# Reading a minibinder's interface with an archaeal G domain

The target is a CP-type G domain-containing protein from Candidatus Pacearchaeota, possibly just one domain of it.

Target sequence: MTPYWKLIEQIISESDIILEVVDARMPELSRNEELERIMKRKNKALIIILNKSDLINANMLRRTFNKLKKECEVFSVSTTEKLGTRRLREYLIRLSKKQNIKIGVLGYPNTGKSSIINSLVLRKKAPISSKAGTTHGIQWVKSSNLEVVDSPGVIPIGQDDEIRLSLIGSKNPEKIKNLELVAYKIINLFPSKNKILENYKIKEKTEDNEEIIRLIGIKKGFIKKHGEVEENRVAMQVIRDWQRGNLRL

Starting minibinder, 68 residues: MTLLEELKEKYGAELQYNENEEAFQLIYEKGGWLIPSNVFAETEEEAEKEAEKVAETMLALIKWVQSQ

Structure prediction before any mutation:
């Protein structure tokens, strides 16, 4: 018996509502298919929280939101910009109907799961209004009629899926084997490849991944002694900027 | 020796603050596996006490991934 899946199934079974936190810039890559299969098997309704919604343009966000809304309830939020979190909290409180309600929070690490939890219980704005603790190894936070339960993660970072893990922020850029491939994947997430150049304040326009890396390298001064761009250094910087939320789609 | 001390000394777990999660985390990262556990605490002292409460679960998860 695997203690991880037993713990996840317990959280799902005991929760009245399940939230899956995903990165709005790459919702399909940051969804966990295995967790969603368990939720379906247990007939639990999925609510997807599109976090980091400030990092994606409005047209892309609207299309993503409308597509996901066909499957389940969806909320777009940004915990760092304090957008949408109050509406989500009010929705959950209304569902409680003055009864205590247990909310399970699932998702990959670095999607902002704990930031979501803190916003739901007002932990940063009014810390005395919440209580936090650990029961049988499961983290919880209570405020008002809400009990919010976090889920642990187990991530095979040395196995497959280097691209997904790097984009989610679960893999240290210094441990990535194919830096350029991951950086190209990031570039291809932009609605126009020129948008990543705008993030680096580069006026030139191109659709060529190698030229984009070169232009960023020139802008950043990542130049070898013979004038050639240090492409792996640029790729690593692009990946770090992505993981830190410094790149807007 | 407490379980948390065993995790740190024998398994290399680290308690650190994660800016992206805005939370303390007890983290195991070895052998191609990452096991992060959020710890809801206001101070490092409180985080140590709360991390002790997740130590048994993290040790069980570590032993499970080592058996994979």
């Amino acid at each position: 018996m695997t203690p991880y899946w037993k713990l996840i199934e317990q959280i799902i079974s005991e929760s009245d509502i399940i939230l899956e936190v995903v990165d709005a810039r790459m919702p399909e890559l940051s969804r966990n298919e295995e967790l969603e299969r368990i939720m379906k098997r247990k007939n639990k309704a999925l609510i997807i929280i599109l976090n980091k919604s400030d990092l994606i343009n409005a047209n892309m966000l609207r299309r993503t939101f409308n597509k996901l809304k066909k499957e389940c309830e969806v909320f777009s939020v940004s915990t760092t910009e304090k957008l949408g979190t109050r509406r989500l909290r009010e929705y959950l409180i209304r569902l409680s109907k003055k009864q205590n309600i247990k909310i399970g929070v699932l998702g990959y690490p670095n999607t902002g799961k704990s930031s979501i939890i803190n916003s739901l219980v007002l932990r940063k704005k009014a810390p005395i209004s919440s209580k936090a603790g650990t029961t049988h190894g499961i983290q919880w936070v209570k405020s008002s009629n809400l009990e919010v339960v976090d889920s642990p993660g187990v991530i095979p970072i040395g196995q497959d899926d280097e691209i997904r893990l790097s984009l989610i922020g679960s893999k240290n850029p210094e441990k990535i084997k194919n830096l350029e491939l991951v950086a190209y994947k990031i570039i291809n997430l932009f609605p126009s490849k020129n948008k990543i150049l705008e993030n680096y304040k580069i006026k030139e326009k191109t659709e060529d991944n190698e030229e984009i890396i070169r232009l960023i390298g020139i802008k950043k001064g990542f130049i070898k002694k013979h004038g050639e761009v240090e492409e792996n250094r640029v790729a690593m910087q692009v990946i770090r900027d992505w993981q830190r939320g410094n790149l807007r789609l | 020796m407490t379980l948390l001390e065993e995790l740190k000394e024998k398994y290399g777990a680290e308690l650190q603050y994660n800016e992206n999660e805005e939370a303390f985390q007890l983290i195991y990262e070895k052998g191609g596996w990452l096991i992060p556990s959020n710890v809801f605490a206001e101070t490092e002292e409180e985080a140590e006490k709360e991390a002790e409460k997740v130590a048994e679960t993290m040790l069980a998860l570590i032993k499970w991934v080592q058996s994979q």

The binder's third strand runs alongside target residues 153 to 157, pairing backbones through L34. Binder E21 reaches into the target's 110 to 114 segment, binder F40 rests near target I117 and V141, and the binder's second helix lies against target P3 and Y4. All structures and binding effects here are computed rather than measured, so they may be mistaken.

Each step mutates the current lead, meaning the best design so far, and is compared with it. Mutations always refer to the binder.

## The second helix and the loops

The first step is K53E, at a helix lysine that only grazes target T134. The calculation strongly disfavors it and cannot place the binder reliably. So light a contact explains little, though the charge reversal may matter.

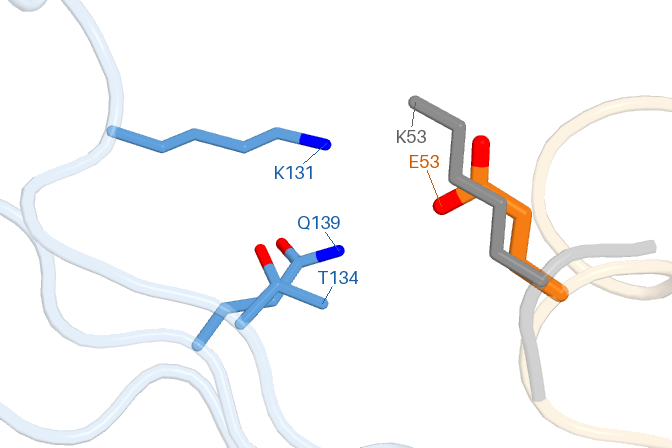
K53E near target K131, T134 and Q139, with the old side chain in gray, the new one in orange and target residues in blue. These views use one predicted model apiece and draw its polar contacts as dashes; the text counts only contacts that most of the models share.

Next come N20Q and W64L. Loop residue N20 brushes target N110, G112, S115 and Q243, while W64 lies against target T2, P3, Y4 and V154. The pair is heavily disfavored, and no dependable complex emerges. Leucine may cover too little of the tryptophan's patch, but either mutation could be responsible.

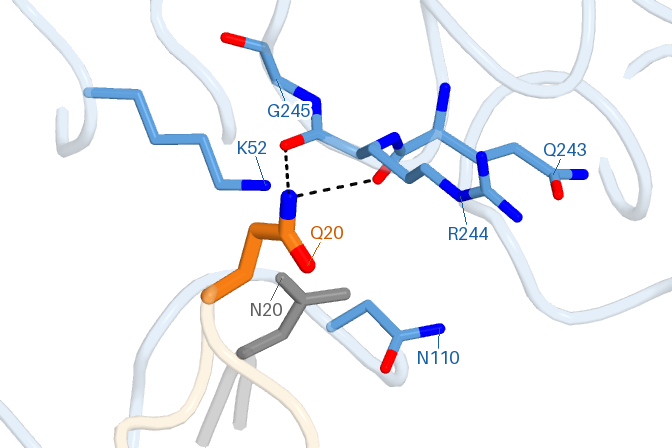
N20Q with target N110, Q243 and R244.

F40M replaces a ring nestled among target S114, I117, Q139, V141 and D150. The calculation comes down hard against it, leaving the binding mode uncertain. Methionine is also hydrophobic, so this site probably wants the flat, rigid shape of phenylalanine.

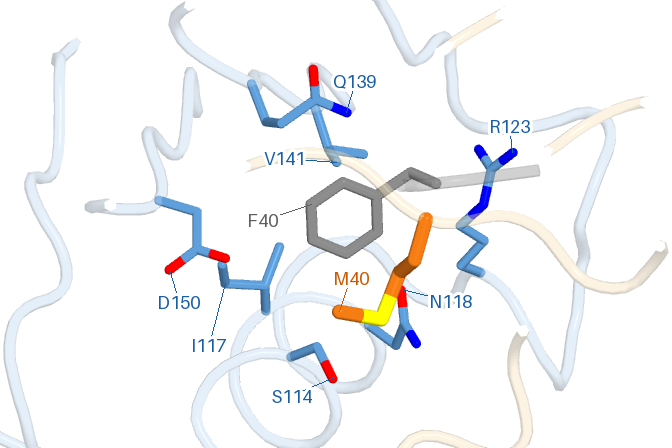
F40M overlaid on the earlier pose, with target S114, I117, Q139 and V141.

E21D shortens the glutamate that hydrogen-bonds to the target backbone from N110 through S114. This is strongly disfavored. Aspartate still bonds to the backbone of target N110, G112 and K113, but loses that of T111 and S114, along with the close fit against N110 and G112. The segment resembles a phosphate-binding loop, whose backbone NH groups welcome negative charge, and glutamate's extra reach likely seats that charge better.

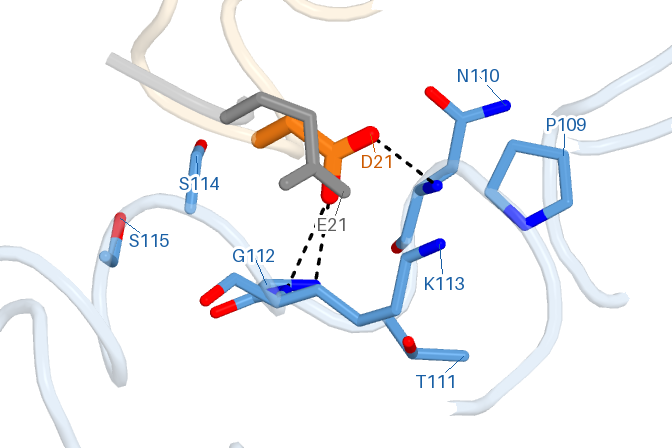
E21D beside target residues P109 through S115.

## The pairing strand and the helix face

G32E and L61Y arrive together. G32 makes backbone hydrogen bonds with target I157 and G158, and helix residue L61 touches target P3, Y4 and V154. The combination is sharply disfavored, with no trustworthy placement. Glycine may allow a turn that glutamate resists, or tyrosine may crowd the helix face.

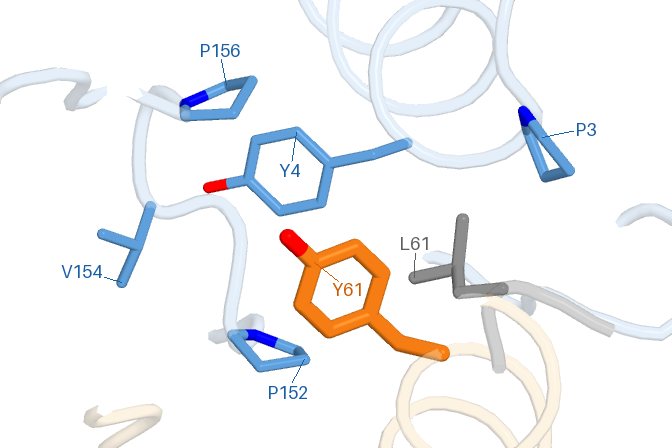
L61Y with target P3, Y4 and V154.

T57F puts a large ring where threonine sits against target G137. The calculation disfavors it by a wide margin and settles on no clear complex. A contact with glycine brings the binder close to the target's backbone, which plausibly leaves little room.

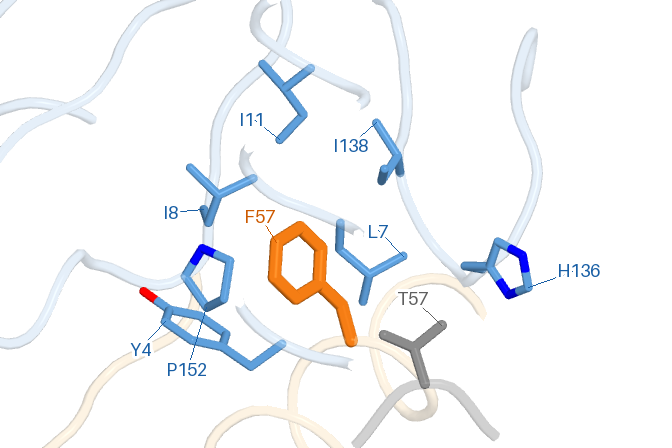
T57F with target Y4, L7, H136 and I138.

L34K changes the strand residue that pairs with target I155 and leans on target I157 and S170. It too is strongly disfavored, and the docking becomes unreliable. Lysine could make the same backbone bonds, so the likelier problem is a charge in place of a nonpolar contact.

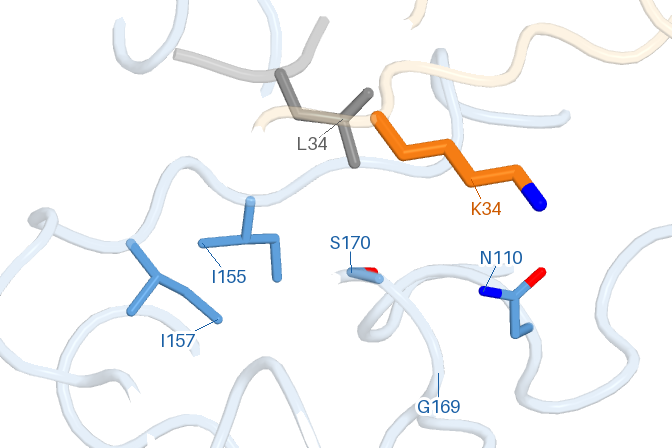
L34K with target I155, I157 and S170.

L61F returns to the leucine against target P3, Y4 and V154, this time alone. The result is heavily disfavored, without a convincing bound structure. Phenylalanine keeps the site nonpolar, which suggests that size or shape matters here.

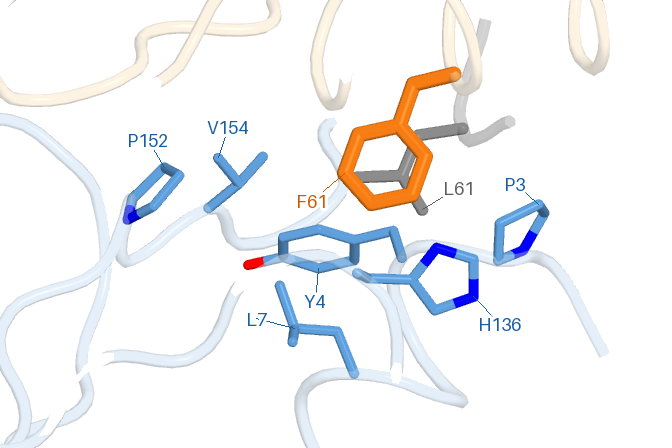
L61F with target P3, Y4, L7 and V154.

The next step combines E21K, at the glutamate held by the target's 110 to 114 backbone, with I35V, at a strand contact with target V154. The calculation strongly disfavors the pair and leaves the binder's position unresolved. A positive charge should suit those NH groups poorly, although the smaller valine may also contribute.

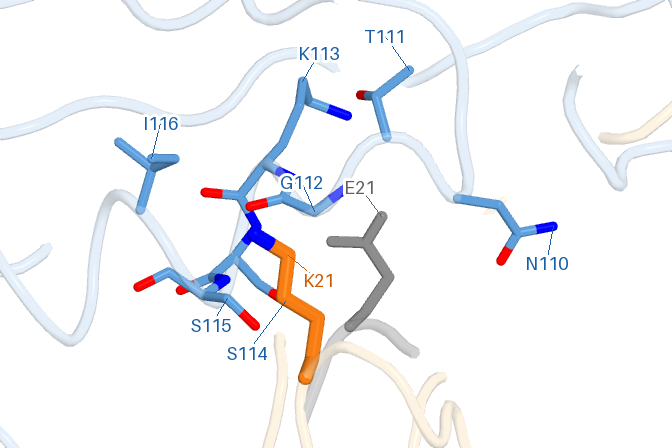
E21K overlaid on the earlier pose, with target residues N110 through I116.

L61I keeps the volume of the leucine touching target P3, Y4 and V154 but moves its branch point. It is disfavored just as decisively, again with no reliable complex. Together with L61F, this suggests a need for leucine's particular shape, perhaps also its comfort in a helix.

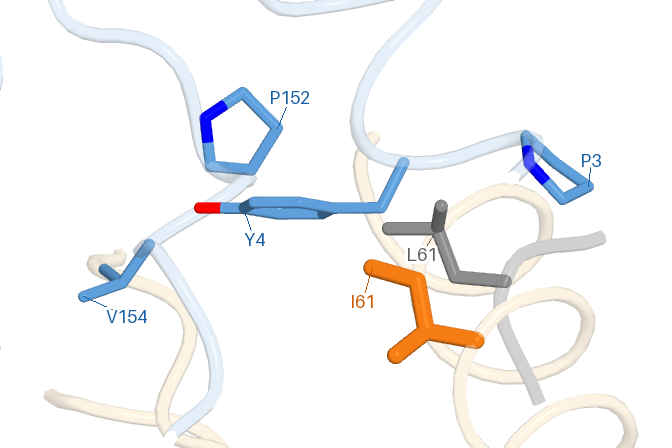
L61I with target P3, Y4, P152 and V154.

## Along the strand and around its edges

N38Y is paired with K53I. N38 hydrogen-bonds to target D150 and, through its backbone, to target Q139, while K53 skims target T134. The calculation weighs heavily against this variant and cannot dock it convincingly. Tyrosine may be too big for the polar site, but K53 was also sensitive on its own, so the cause stays open.

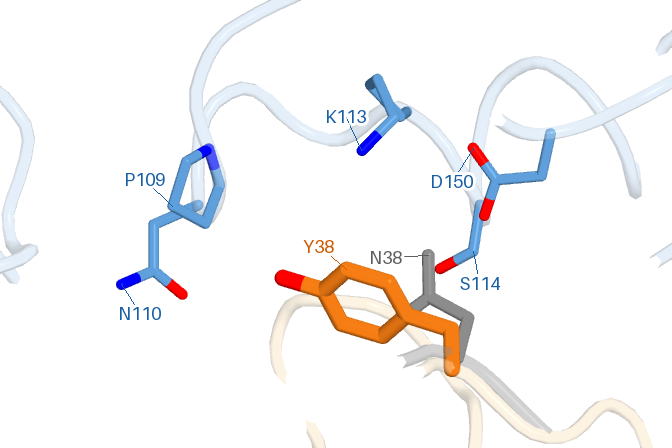
N38Y overlaid on the earlier pose, with target K113, S114 and D150.

E22D and S37I follow. E22, on the second strand, has only glancing contact with target T80, S114, S115, N118 and K124, and S37 has no steady partner. The calculation favors this pair, and it becomes the current lead. D22 forms a salt bridge with target K124, and its backbone bonds to target N118. I37 just reaches target P152, and neighboring P36 gains a backbone bond with target G153. The shorter acid may be better positioned, and isoleucine may steady the strand, but their effects cannot be separated.

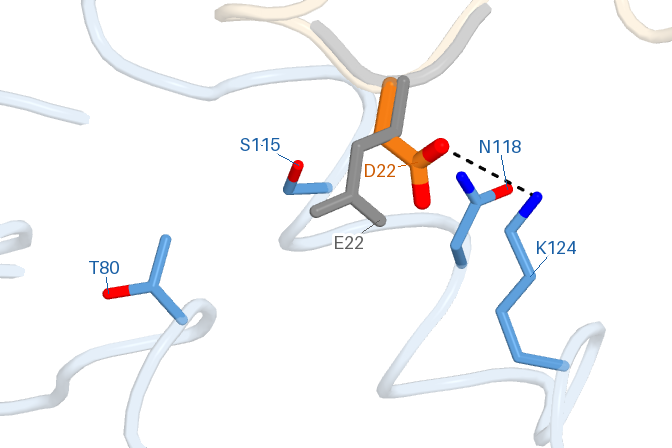
E22D with target T80, S115, N118 and K124.

On this lead, W33Y is tried with N38E. W33 spreads over target V154, I155 and P156, and N38 now hydrogen-bonds to target S114 and D150. The pair is strongly disfavored, and the predicted arrangement is doubtful. Tyrosine offers less surface, and glutamate would put a negative charge beside target D150. Either could account for the result.

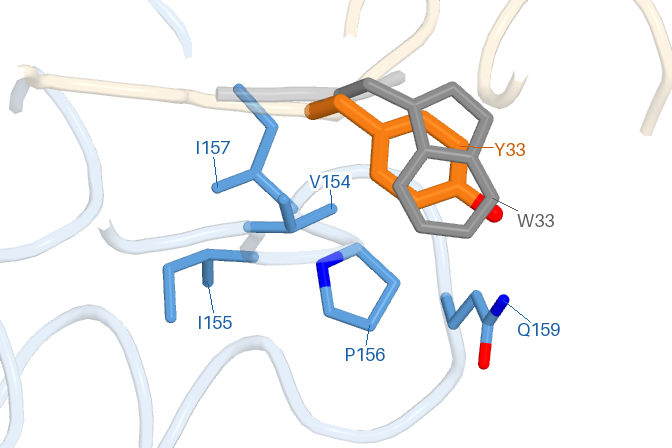
W33Y overlaid on the earlier pose, with target V154, I155 and P156.

I37T and L61K alter the light touch on target P152 and the helix contact with target P3, Y4 and V154. Both are left behind, as the calculation sharply disfavors them together and yields no credible complex. Lysine on a nonpolar patch is the natural suspect, given the other L61 variants, though I37T is never tested alone.

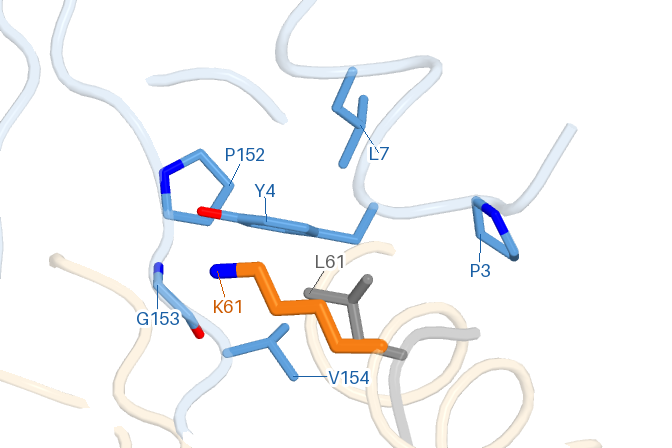
L61K overlaid on the earlier pose, with target P3, Y4 and V154.

P36V replaces a strand proline that contacts target P109 and G153 and shares a backbone bond with the latter. This mutation is favored and joins the current lead. Valine keeps the P109 contact and the G153 bond, though it no longer presses against G153, and binder F40 picks up target N118. The contacts change little, so the benefit may come from valine's better fit to strand geometry.

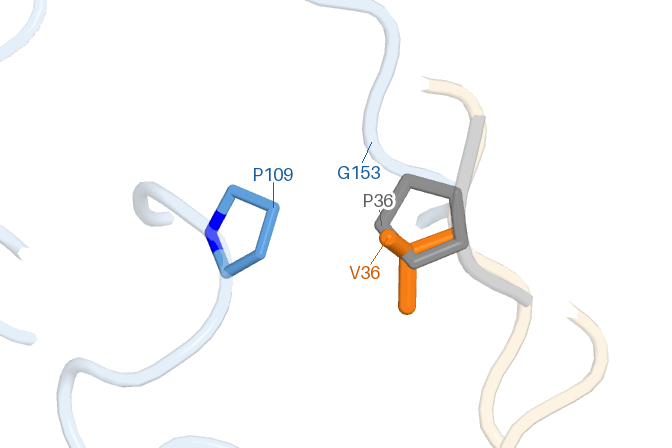
P36V with target P109 and G153.

E50I changes a helix glutamate that only brushes target G133, T134 and Q139. The calculation favors it, so it is carried forward. Isoleucine settles against target Q139, and binder D22 gains hydrogen bonds with target N118 and R123. Meanwhile binder V54 loses its Q139 contact and binder N18 its bond to target N110. A nonpolar side chain probably covers this spot better than a loosely engaged charge.

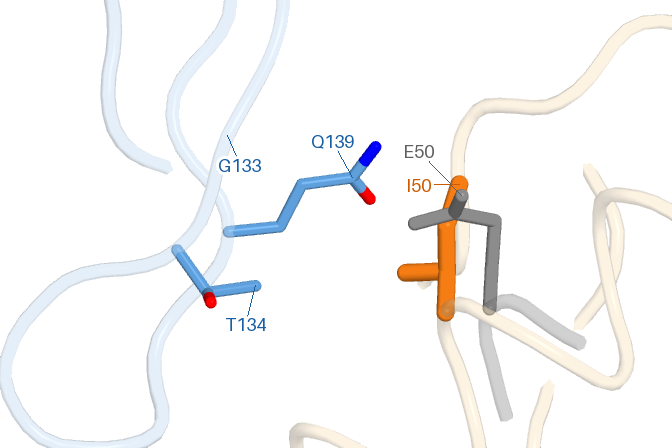
E50I with target G133, T134 and Q139.

## What this target wants

The best design carries E22D, P36V, S37I and E50I. The calculation strongly favors it over the start and models its interface with confidence.

Final sequence: MTLLEELKEKYGAELQYNENEDAFQLIYEKGGWLIVINVFAETEEEAEKIAEKVAETMLALIKWVQSQ

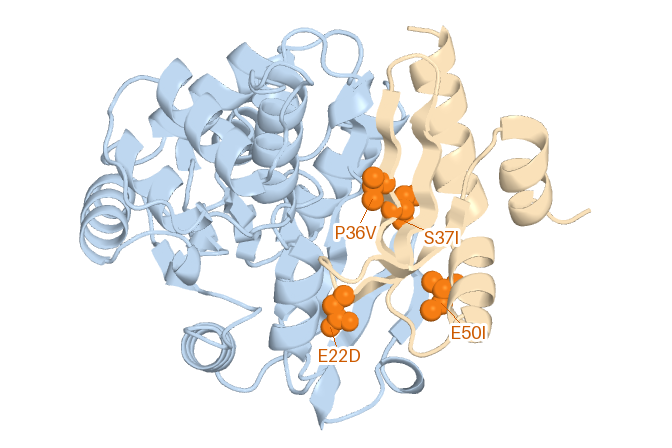
The final complex, with the target in pale blue, the binder in pale orange and the mutated side chains as orange spheres.

The predictions favor a binder with glutamate at 21, long enough to reach into the target's 110 to 114 segment, and phenylalanine at 40 against target I117 and V141. They favor a nonpolar pairing strand with leucine at 34 and valine at 36. On the helix, they prefer isoleucine at 50, lysine at 53, a small residue at 57 and leucine at 61.

The evidence is less direct where mutations came in pairs. It supports aspartate at 22 near target R123 and K124, isoleucine at 37, and keeping binder G32, W33, N38 and W64.

By these predictions, a design should avoid a shorter acid at 21, an acid at 53, bulk at 57 and charge on the nonpolar contacts. Even mild-looking swaps such as F40M and L61I are strongly disfavored, so matching hydrophobicity without matching shape appears insufficient.